Reading the interface of a minibinder against a bacterial PH domain-containing protein

The starting design was a helical minibinder of 74 residues, and its target was a PH domain-containing protein from Bacillota. Structures and outcomes here were all computed, not measured, and the predicted effects on binding may be mistaken.

Target sequence: MRYYGILPKRKLWVKIAAIALGMLAAYDAYVNGNWFYVPFGLVLIVATFSSRTQVISESGVDIEYRLLGHCFHNNWSYDEILAVHKDSIKSAPNIEIHINKGAINRRFIFSPDDAENVLALIRKSKPGIVIKEVSHN

Starting binder sequence: GLYPYVEAAAIVLGLEDDPDDMKKVKEIFEAVDLYNKGKKEEAIKKLEKIIKENEDNPLVKLLAIVTLIAVRAS

Computed backbone of the complex, before any changes:
Amino acid sequence: MRYYGILPKRKLWVKIAAIALGMLAAYDAYVNGNWFYVPFGLVLIVATFSSRTQVISESGVDIEYRLLGHCFHNNWSYDEILAVHKDSIKSAPNIEIHINKGAINRRFIFSPDDAENVLALIRKSKPGIVIKEVSHN
Amino acid sequence: GLYPYVEAAAIVLGLEDDPDDMKKVKEIFEAVDLYNKGKKEEAIKKLEKIIKENEDNPLVKLLAIVTLIAVRAS
Repeated sequence: MRYYGILPKRKLWVKIAAIALGMLAAYDAYVNGNWFYVPFGLVLIVATFSSRTQVISESGVDIEYRLLGHCFHNNWSYDEILAVHKDSIKSAPNIEIHINKGAINRRFIFSPDDAENVLALIRKSKPGIVIKEVSHN
Repeated sequence: GLYPYVEAAAIVLGLEDDPDDMKKVKEIFEAVDLYNKGKKEEAIKKLEKIIKENEDNPLVKLLAIVTLIAVRAS
């Protein structure tokens, strides 16, 4: 039982603009000697190939970052989770689930059906947790 | 200046998609603003703090690191 969060995909024009800006930074560095912009150019190009995956499962929360063929995981066990909030309005018709681990908060977006199943899974995995609706005023 | 590059990188990395990531991006912009005002050492200290505090967020960390490199090199 793995529930994948809904994430926006980068639009094509954003990718094209990022690559163009990256190439311009390299050109500017070569022509004008401003080499300190080259790391930004590299990040712009590399980032167009990056991805993020958000999963809530029986084992906890897993945020996976893929960059340059490497996977980086940020795992939260249910023992680490202090608060869960639900927002039914801000991303309607989809449901926002906000999971808090002290100073760190993460928002997840699910379809209404997936959100209901995710909340049931959280309650099962961390019994007694209070899930509150976010104030909309 | 650095501002357009930091802003473009934040957008491409998807950092605007999460309100908590945006808060960290705003802190990076504040450091760039310090740099633009000639307060280079304050900008460096702020970027180093952001990097230290965001070990569990590789995208925020990457943006802060590349910004720090550019500030130090300029």

The binder's first and fourth helices lay against a largely hydrophobic target surface that included Phe36, Tyr37, Phe40, Val43, Leu44 and Ala47. Nearby, the binder's acidic stretch from Asp17 to Asp21 met the target's Arg52, Asn105, Arg106 and Arg107. Each round mutated the binder and compared the result with the reference, the best design up to that point.

1. Threonine in place of Leu13 came with tyrosine in place of Asp20. The leucine had touched the target's Ala47, and the aspartate had hydrogen-bonded to its Asn105. By the model's reckoning, the variant bound about as well as the reference, and neither mutation was kept. Thr13 only grazed Ala47. Tyr20 hydrogen-bonded to the target's His98 and lay along Asn105 to Arg107, while salt bridges to Arg106 disappeared. Gains and losses may have cancelled.

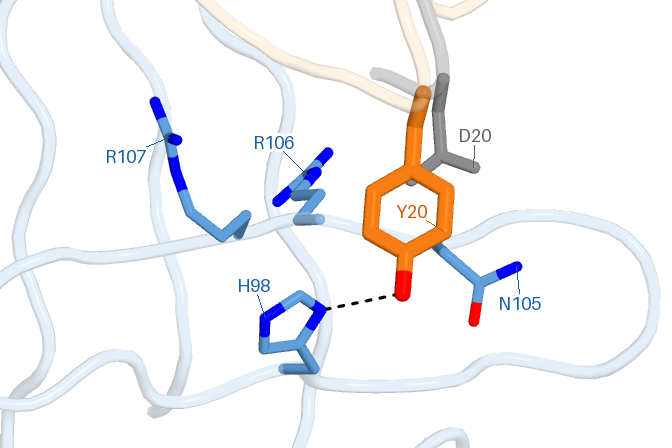
Tyrosine in place of Asp20 near His98 and Asn105 to Arg107, with the old side chain gray, the new one orange and target residues blue. In every panel, a dashed line is a polar contact in that particular model; the discussion ignores those that don't recur across predictions.

2. Methionine went in place of Ala8, which had just brushed the target's Leu44. The mutation made no appreciable difference to predicted binding and was set aside. Met8 reached the target's Ala17, Ala18, Leu21 and Leu44, so there was apparently room for a flexible chain but little reward for it.

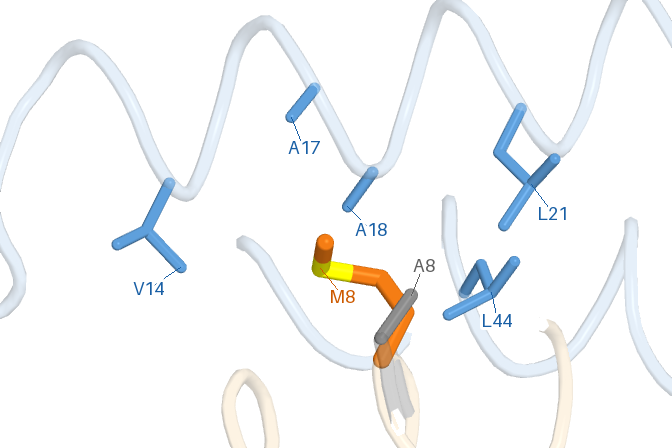
Methionine in place of Ala8, with target residues Ala17, Ala18, Leu21 and Leu44.

3. Glutamine was tried in place of Val66, which sat against the target's Pro39, Phe40 and Val43. This variant's binding was computed to be on par with the reference, so valine stayed. Gln66 held on to Phe40 and Val43 but left Pro39. Its flexibility may have let the polar tip avoid burial.

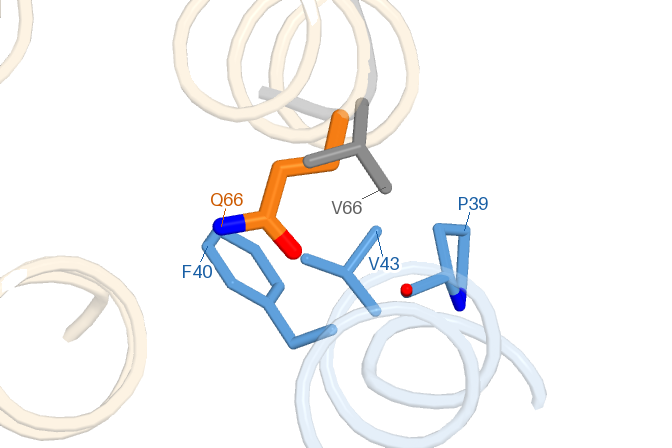
Glutamine in place of Val66, with target residues Pro39, Phe40 and Val43.

4. Phenylalanine was put in place of Leu62, a neighbour of the target's Val43. Under this mutation the predicted interface became weaker, and leucine was retained. The variant could not be placed reliably on the target, so its contacts were unknown. A rigid ring may have been too bulky here.

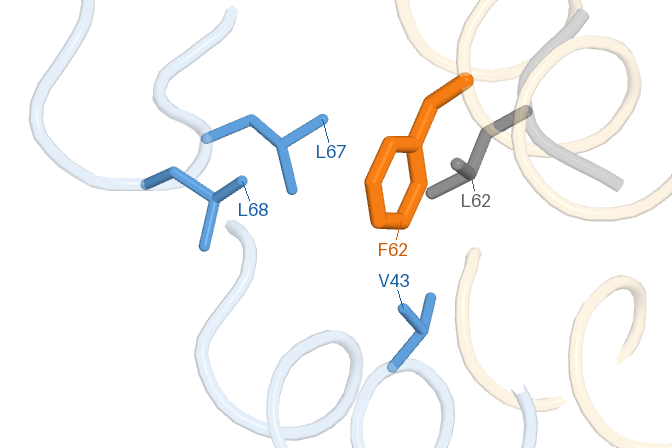
Phenylalanine in place of Leu62, with target residues Val43, Leu67 and Leu68.

5. Proline went in place of Leu2, which had rested on the target's Tyr37. The model rated this variant a stronger binder, and it became the reference. Pro2 itself only skimmed the target's Phe36, but the binder's Tyr35 and Ala70 gained contact with that ring as Ala73 lost it. Proline suits the start of a helix and may have helped seat this end.

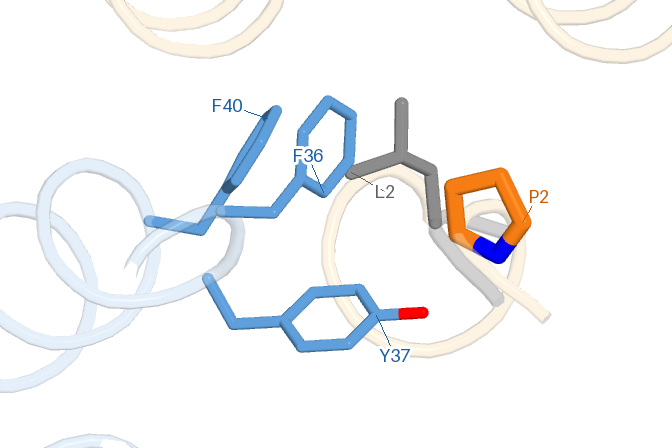
Proline in place of Leu2, with target residues Phe36, Tyr37 and Phe40.

6. Histidine in place of Leu13 was paired with leucine in place of Ala70. Leu13 had touched the target's Val43 and Ala47, and Ala70 its Phe36 and Phe40. The pair made the design bind far worse in the prediction and was discarded. No dependable binding arrangement emerged. A polar ring on a greasy surface, crowding at position 70, or both could have been responsible.

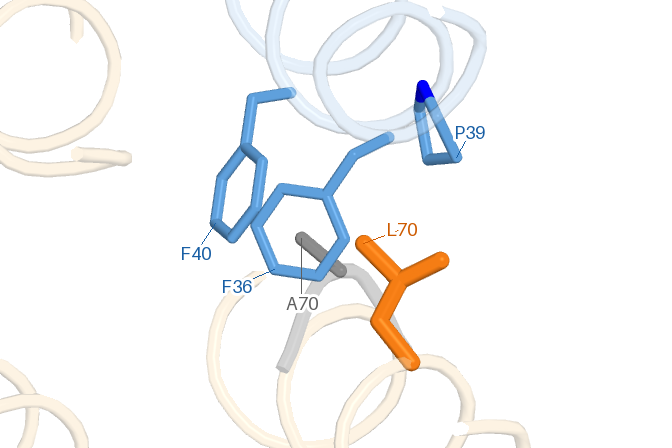
Leucine in place of Ala70, with target residues Phe36, Pro39 and Phe40.

7. Tryptophan in place of Tyr5 came with histidine in place of Leu59. The tyrosine had nestled among the target's Leu21, Ala25, Tyr37, Phe40 and Leu44, and the leucine against its Tyr65. This variant's computed binding was far stronger, and both mutations entered the reference. Each new residue kept its predecessor's partners, while the binder's Pro2, Pro58 and Ile69 picked up the target's Phe40, Phe72 and Pro39, respectively. The larger indole plausibly filled its hydrophobic site better, but neither mutation was tested alone.

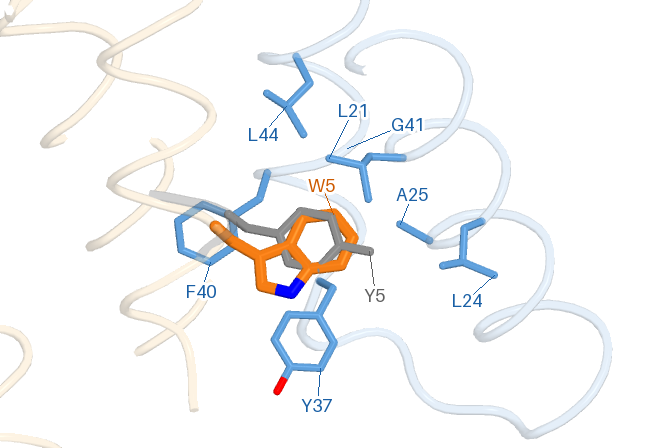
Tryptophan in place of Tyr5, with target residues Leu21, Ala25, Tyr37, Phe40 and Leu44.

8. Glutamine was placed at position 12 in place of valine, which had touched the target's Arg10, Ala18, Leu44, Ala47 and Thr48. With it, the modelled interface grew weaker, and the reference stood. Gln12 did form hydrogen bonds to the target's Thr48 and Leu44 backbone, but these probably failed to repay the cost of fitting a longer, polar chain into a mostly nonpolar spot.

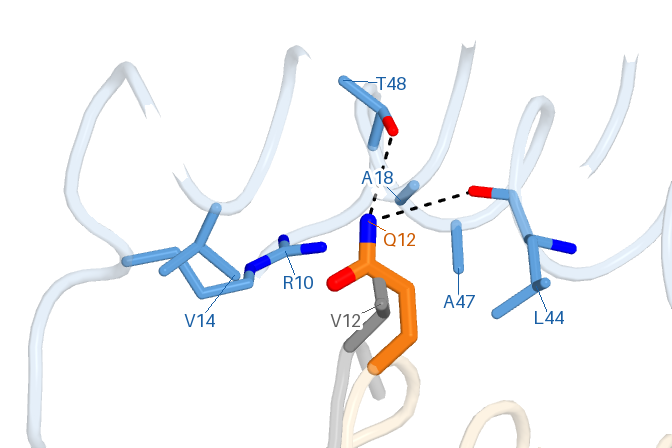
Glutamine in place of Val12, with target residues Arg10, Ala18, Leu44, Ala47 and Thr48.

9. Isoleucine went in place of Val66, still against the target's Pro39, Phe40 and Val43. By the model's estimate this was a far weaker binder, and it was dropped. Ile66 had the same partners, though the binder's Thr67 lost the target's Phe40. Branched next to the backbone, isoleucine may have been unable to bend aside as glutamine could, and so propped the helix away.

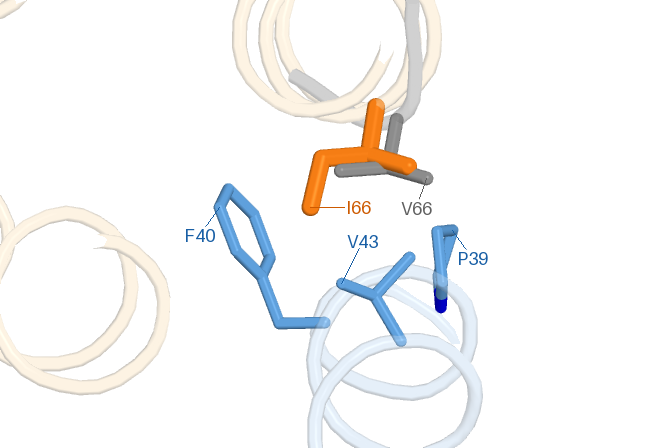
Isoleucine in place of Val66, with target residues Pro39, Phe40 and Val43.

10. Serine was tried in place of Gly1, whose backbone hydrogen-bonded to the target's Tyr37. Predicted binding was essentially unchanged, and glycine remained. The bond survived, as suits an interaction that needs no side chain.

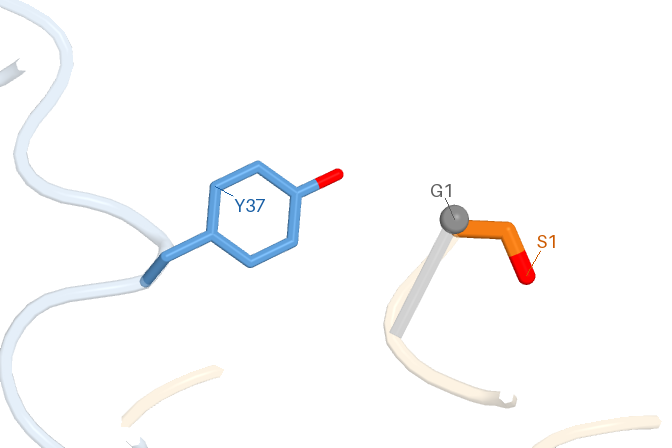
Serine in place of Gly1, with target residue Tyr37.

11. Methionine in place of Gly1 accompanied tryptophan in place of Asp18. The glycine had bonded to the target's Tyr37, and the aspartate had formed a salt bridge with its Arg106. Binding of this variant was predicted to be far weaker, and it was rejected. Met1 scarcely met Tyr37. Trp18 spread across the target's Arg52, Gln54, Ile63, Arg106 and Arg107, and the salt bridge to Arg52 passed from the binder's Asp21 to Asp17. The lost terminal bond or the bulky ring among arginines might have mattered, but the two could not be separated.

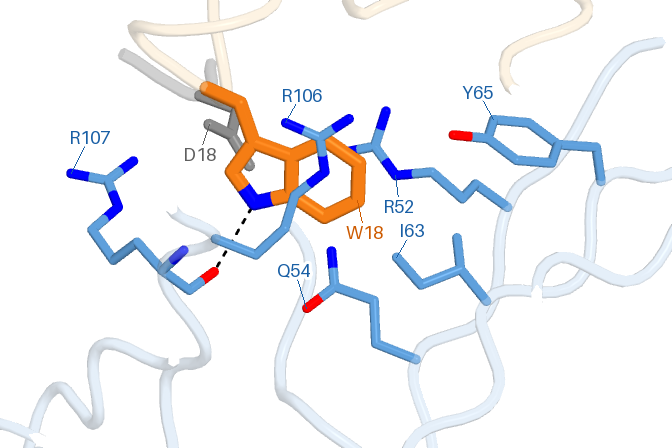
Tryptophan in place of Asp18, with target residues Arg52, Gln54, Ile63, Arg106 and Arg107.

12. Glycine went in place of Val66, removing the side chain that met the target's Pro39, Phe40 and Val43. Under this mutation the computed interface became stronger, giving a new reference. Gly66 hardly touched Pro39 and Val43. Elsewhere, the binder's Ala9, Asn57 and His59 gained the target's Leu44, Tyr65 and Ser50, respectively, while Val12 lost some packing. Removing stiff bulk probably let the helices settle, consistent with the isoleucine result.

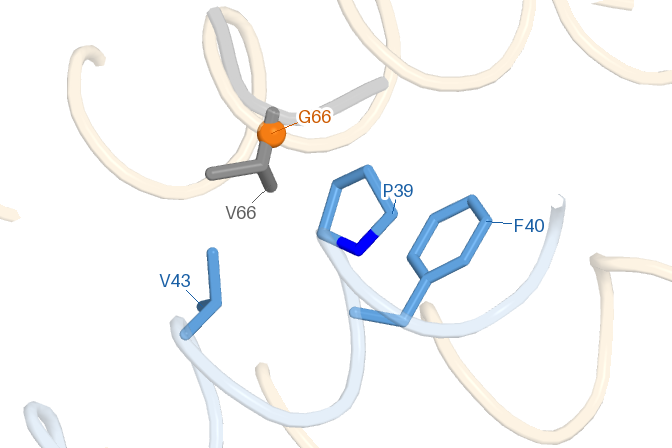
Glycine in place of Val66, with target residues Pro39, Phe40 and Val43.

13. Isoleucine was put in place of Val71, at the fringe of the target's Phe36. The model judged the variant as good a binder as the reference, which was left unchanged. Ile71 likewise only brushed the ring, suggesting a peripheral position.

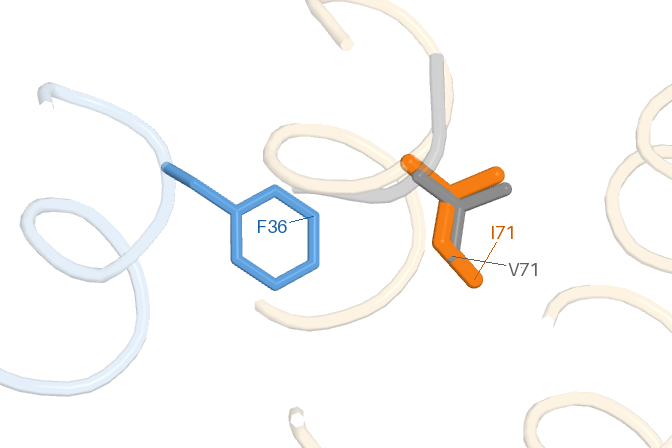
Isoleucine in place of Val71, with target residue Phe36.

14. Leucine went in place of Tyr35, which leaned on the target's Phe36. The design was expected to bind no differently, and tyrosine stayed. Leu35 maintained the contact, so a nonpolar side chain seemed sufficient, aromatic or not.

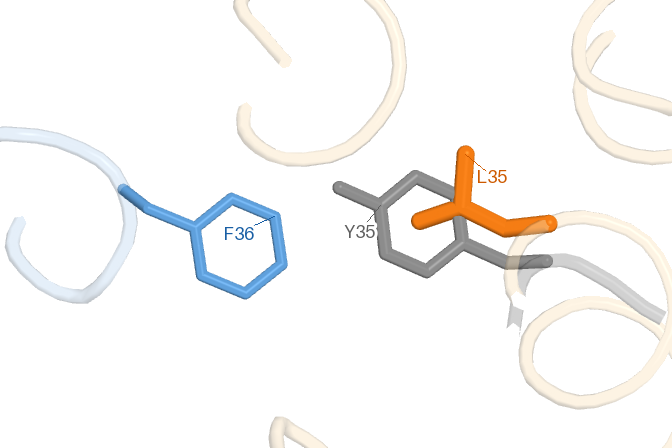
Leucine in place of Tyr35, with target residue Phe36.

15. Phenylalanine was tried in place of Val12, now packed against the target's Ala18, Ala47 and Thr48. This variant's modelled binding was far weaker, and valine was kept. Phe12 retained a backbone bond to the target's Arg10 but left Ala47 and Thr48 for Val14, Ala17, Ala18 and Leu44. The contacts gained in round 12 vanished. Like glutamine, the ring was probably too large for the site.

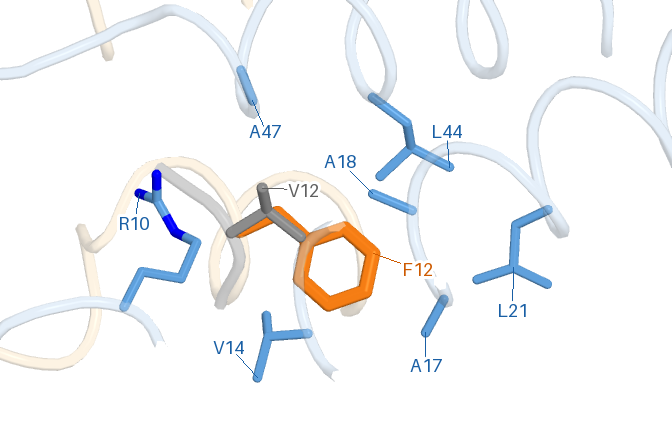
Phenylalanine in place of Val12, with target residues Val14, Ala17, Ala18, Leu44 and Ala47.

16. Proline went in place of Ala8, which lightly touched the target's Leu21 and Leu44. The predicted interface weakened, and the mutation was not kept. Pro8 still grazed Leu44, but the binder's Gly1 and Pro2 lost their hold on the target's Tyr37, Phe36 and Phe40. Unlike methionine, proline breaks backbone hydrogen bonding within a helix, which likely displaced its start.

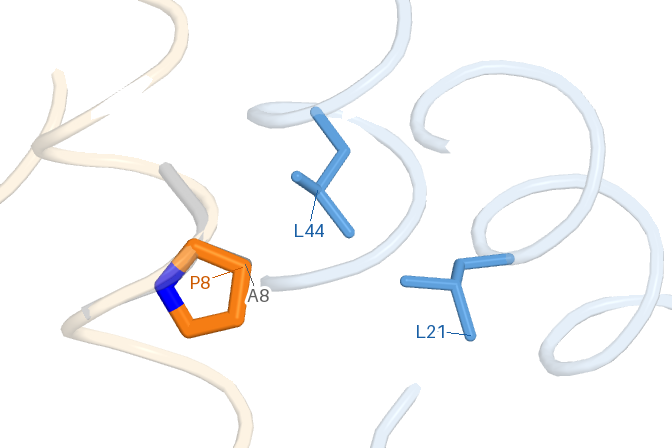
Proline in place of Ala8, with target residues Leu21 and Leu44.

The best design overall came from round 12 and carried Pro2, Trp5, His59 and Gly66. It was predicted to bind far better than the starting design, with a confidently modelled interface.

Final binder sequence: GPYPWVEAAAIVLGLEDDPDDMKKVKEIFEAVDLYNKGKKEEAIKKLEKIIKENEDNPHVKLLAIGTLIAVRAS

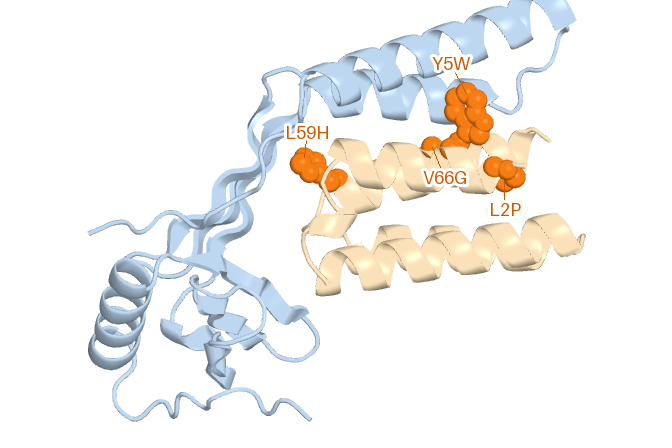
The final complex, with the target pale blue, the binder pale orange and the side chains that differ from the start as orange spheres.

The predictions favored a close fit to the target's hydrophobic helices. On the binder, that meant proline at position 2, a large aromatic at 5 among the target's Leu21, Tyr37, Phe40 and Leu44, a compact nonpolar residue at 12, leucine at 62 and glycine at 66. Tryptophan at 5 was favored only in company with His59, which ended up beside the target's Ser50, Tyr65 and Leu67. The binder's Asp17 and Asp21 completed the interface by pairing with the target's Arg10 and Arg52.

The predictions disfavored longer side chains at binder position 12, phenylalanine at 62, isoleucine at 66 and proline at 8, as well as the pairs His13 with Leu70 and Met1 with Trp18. Conservative changes at 1, 35 and 71 mattered little. On this target, the predictions favored side chains that let the helices sit well over those that merely added contacts.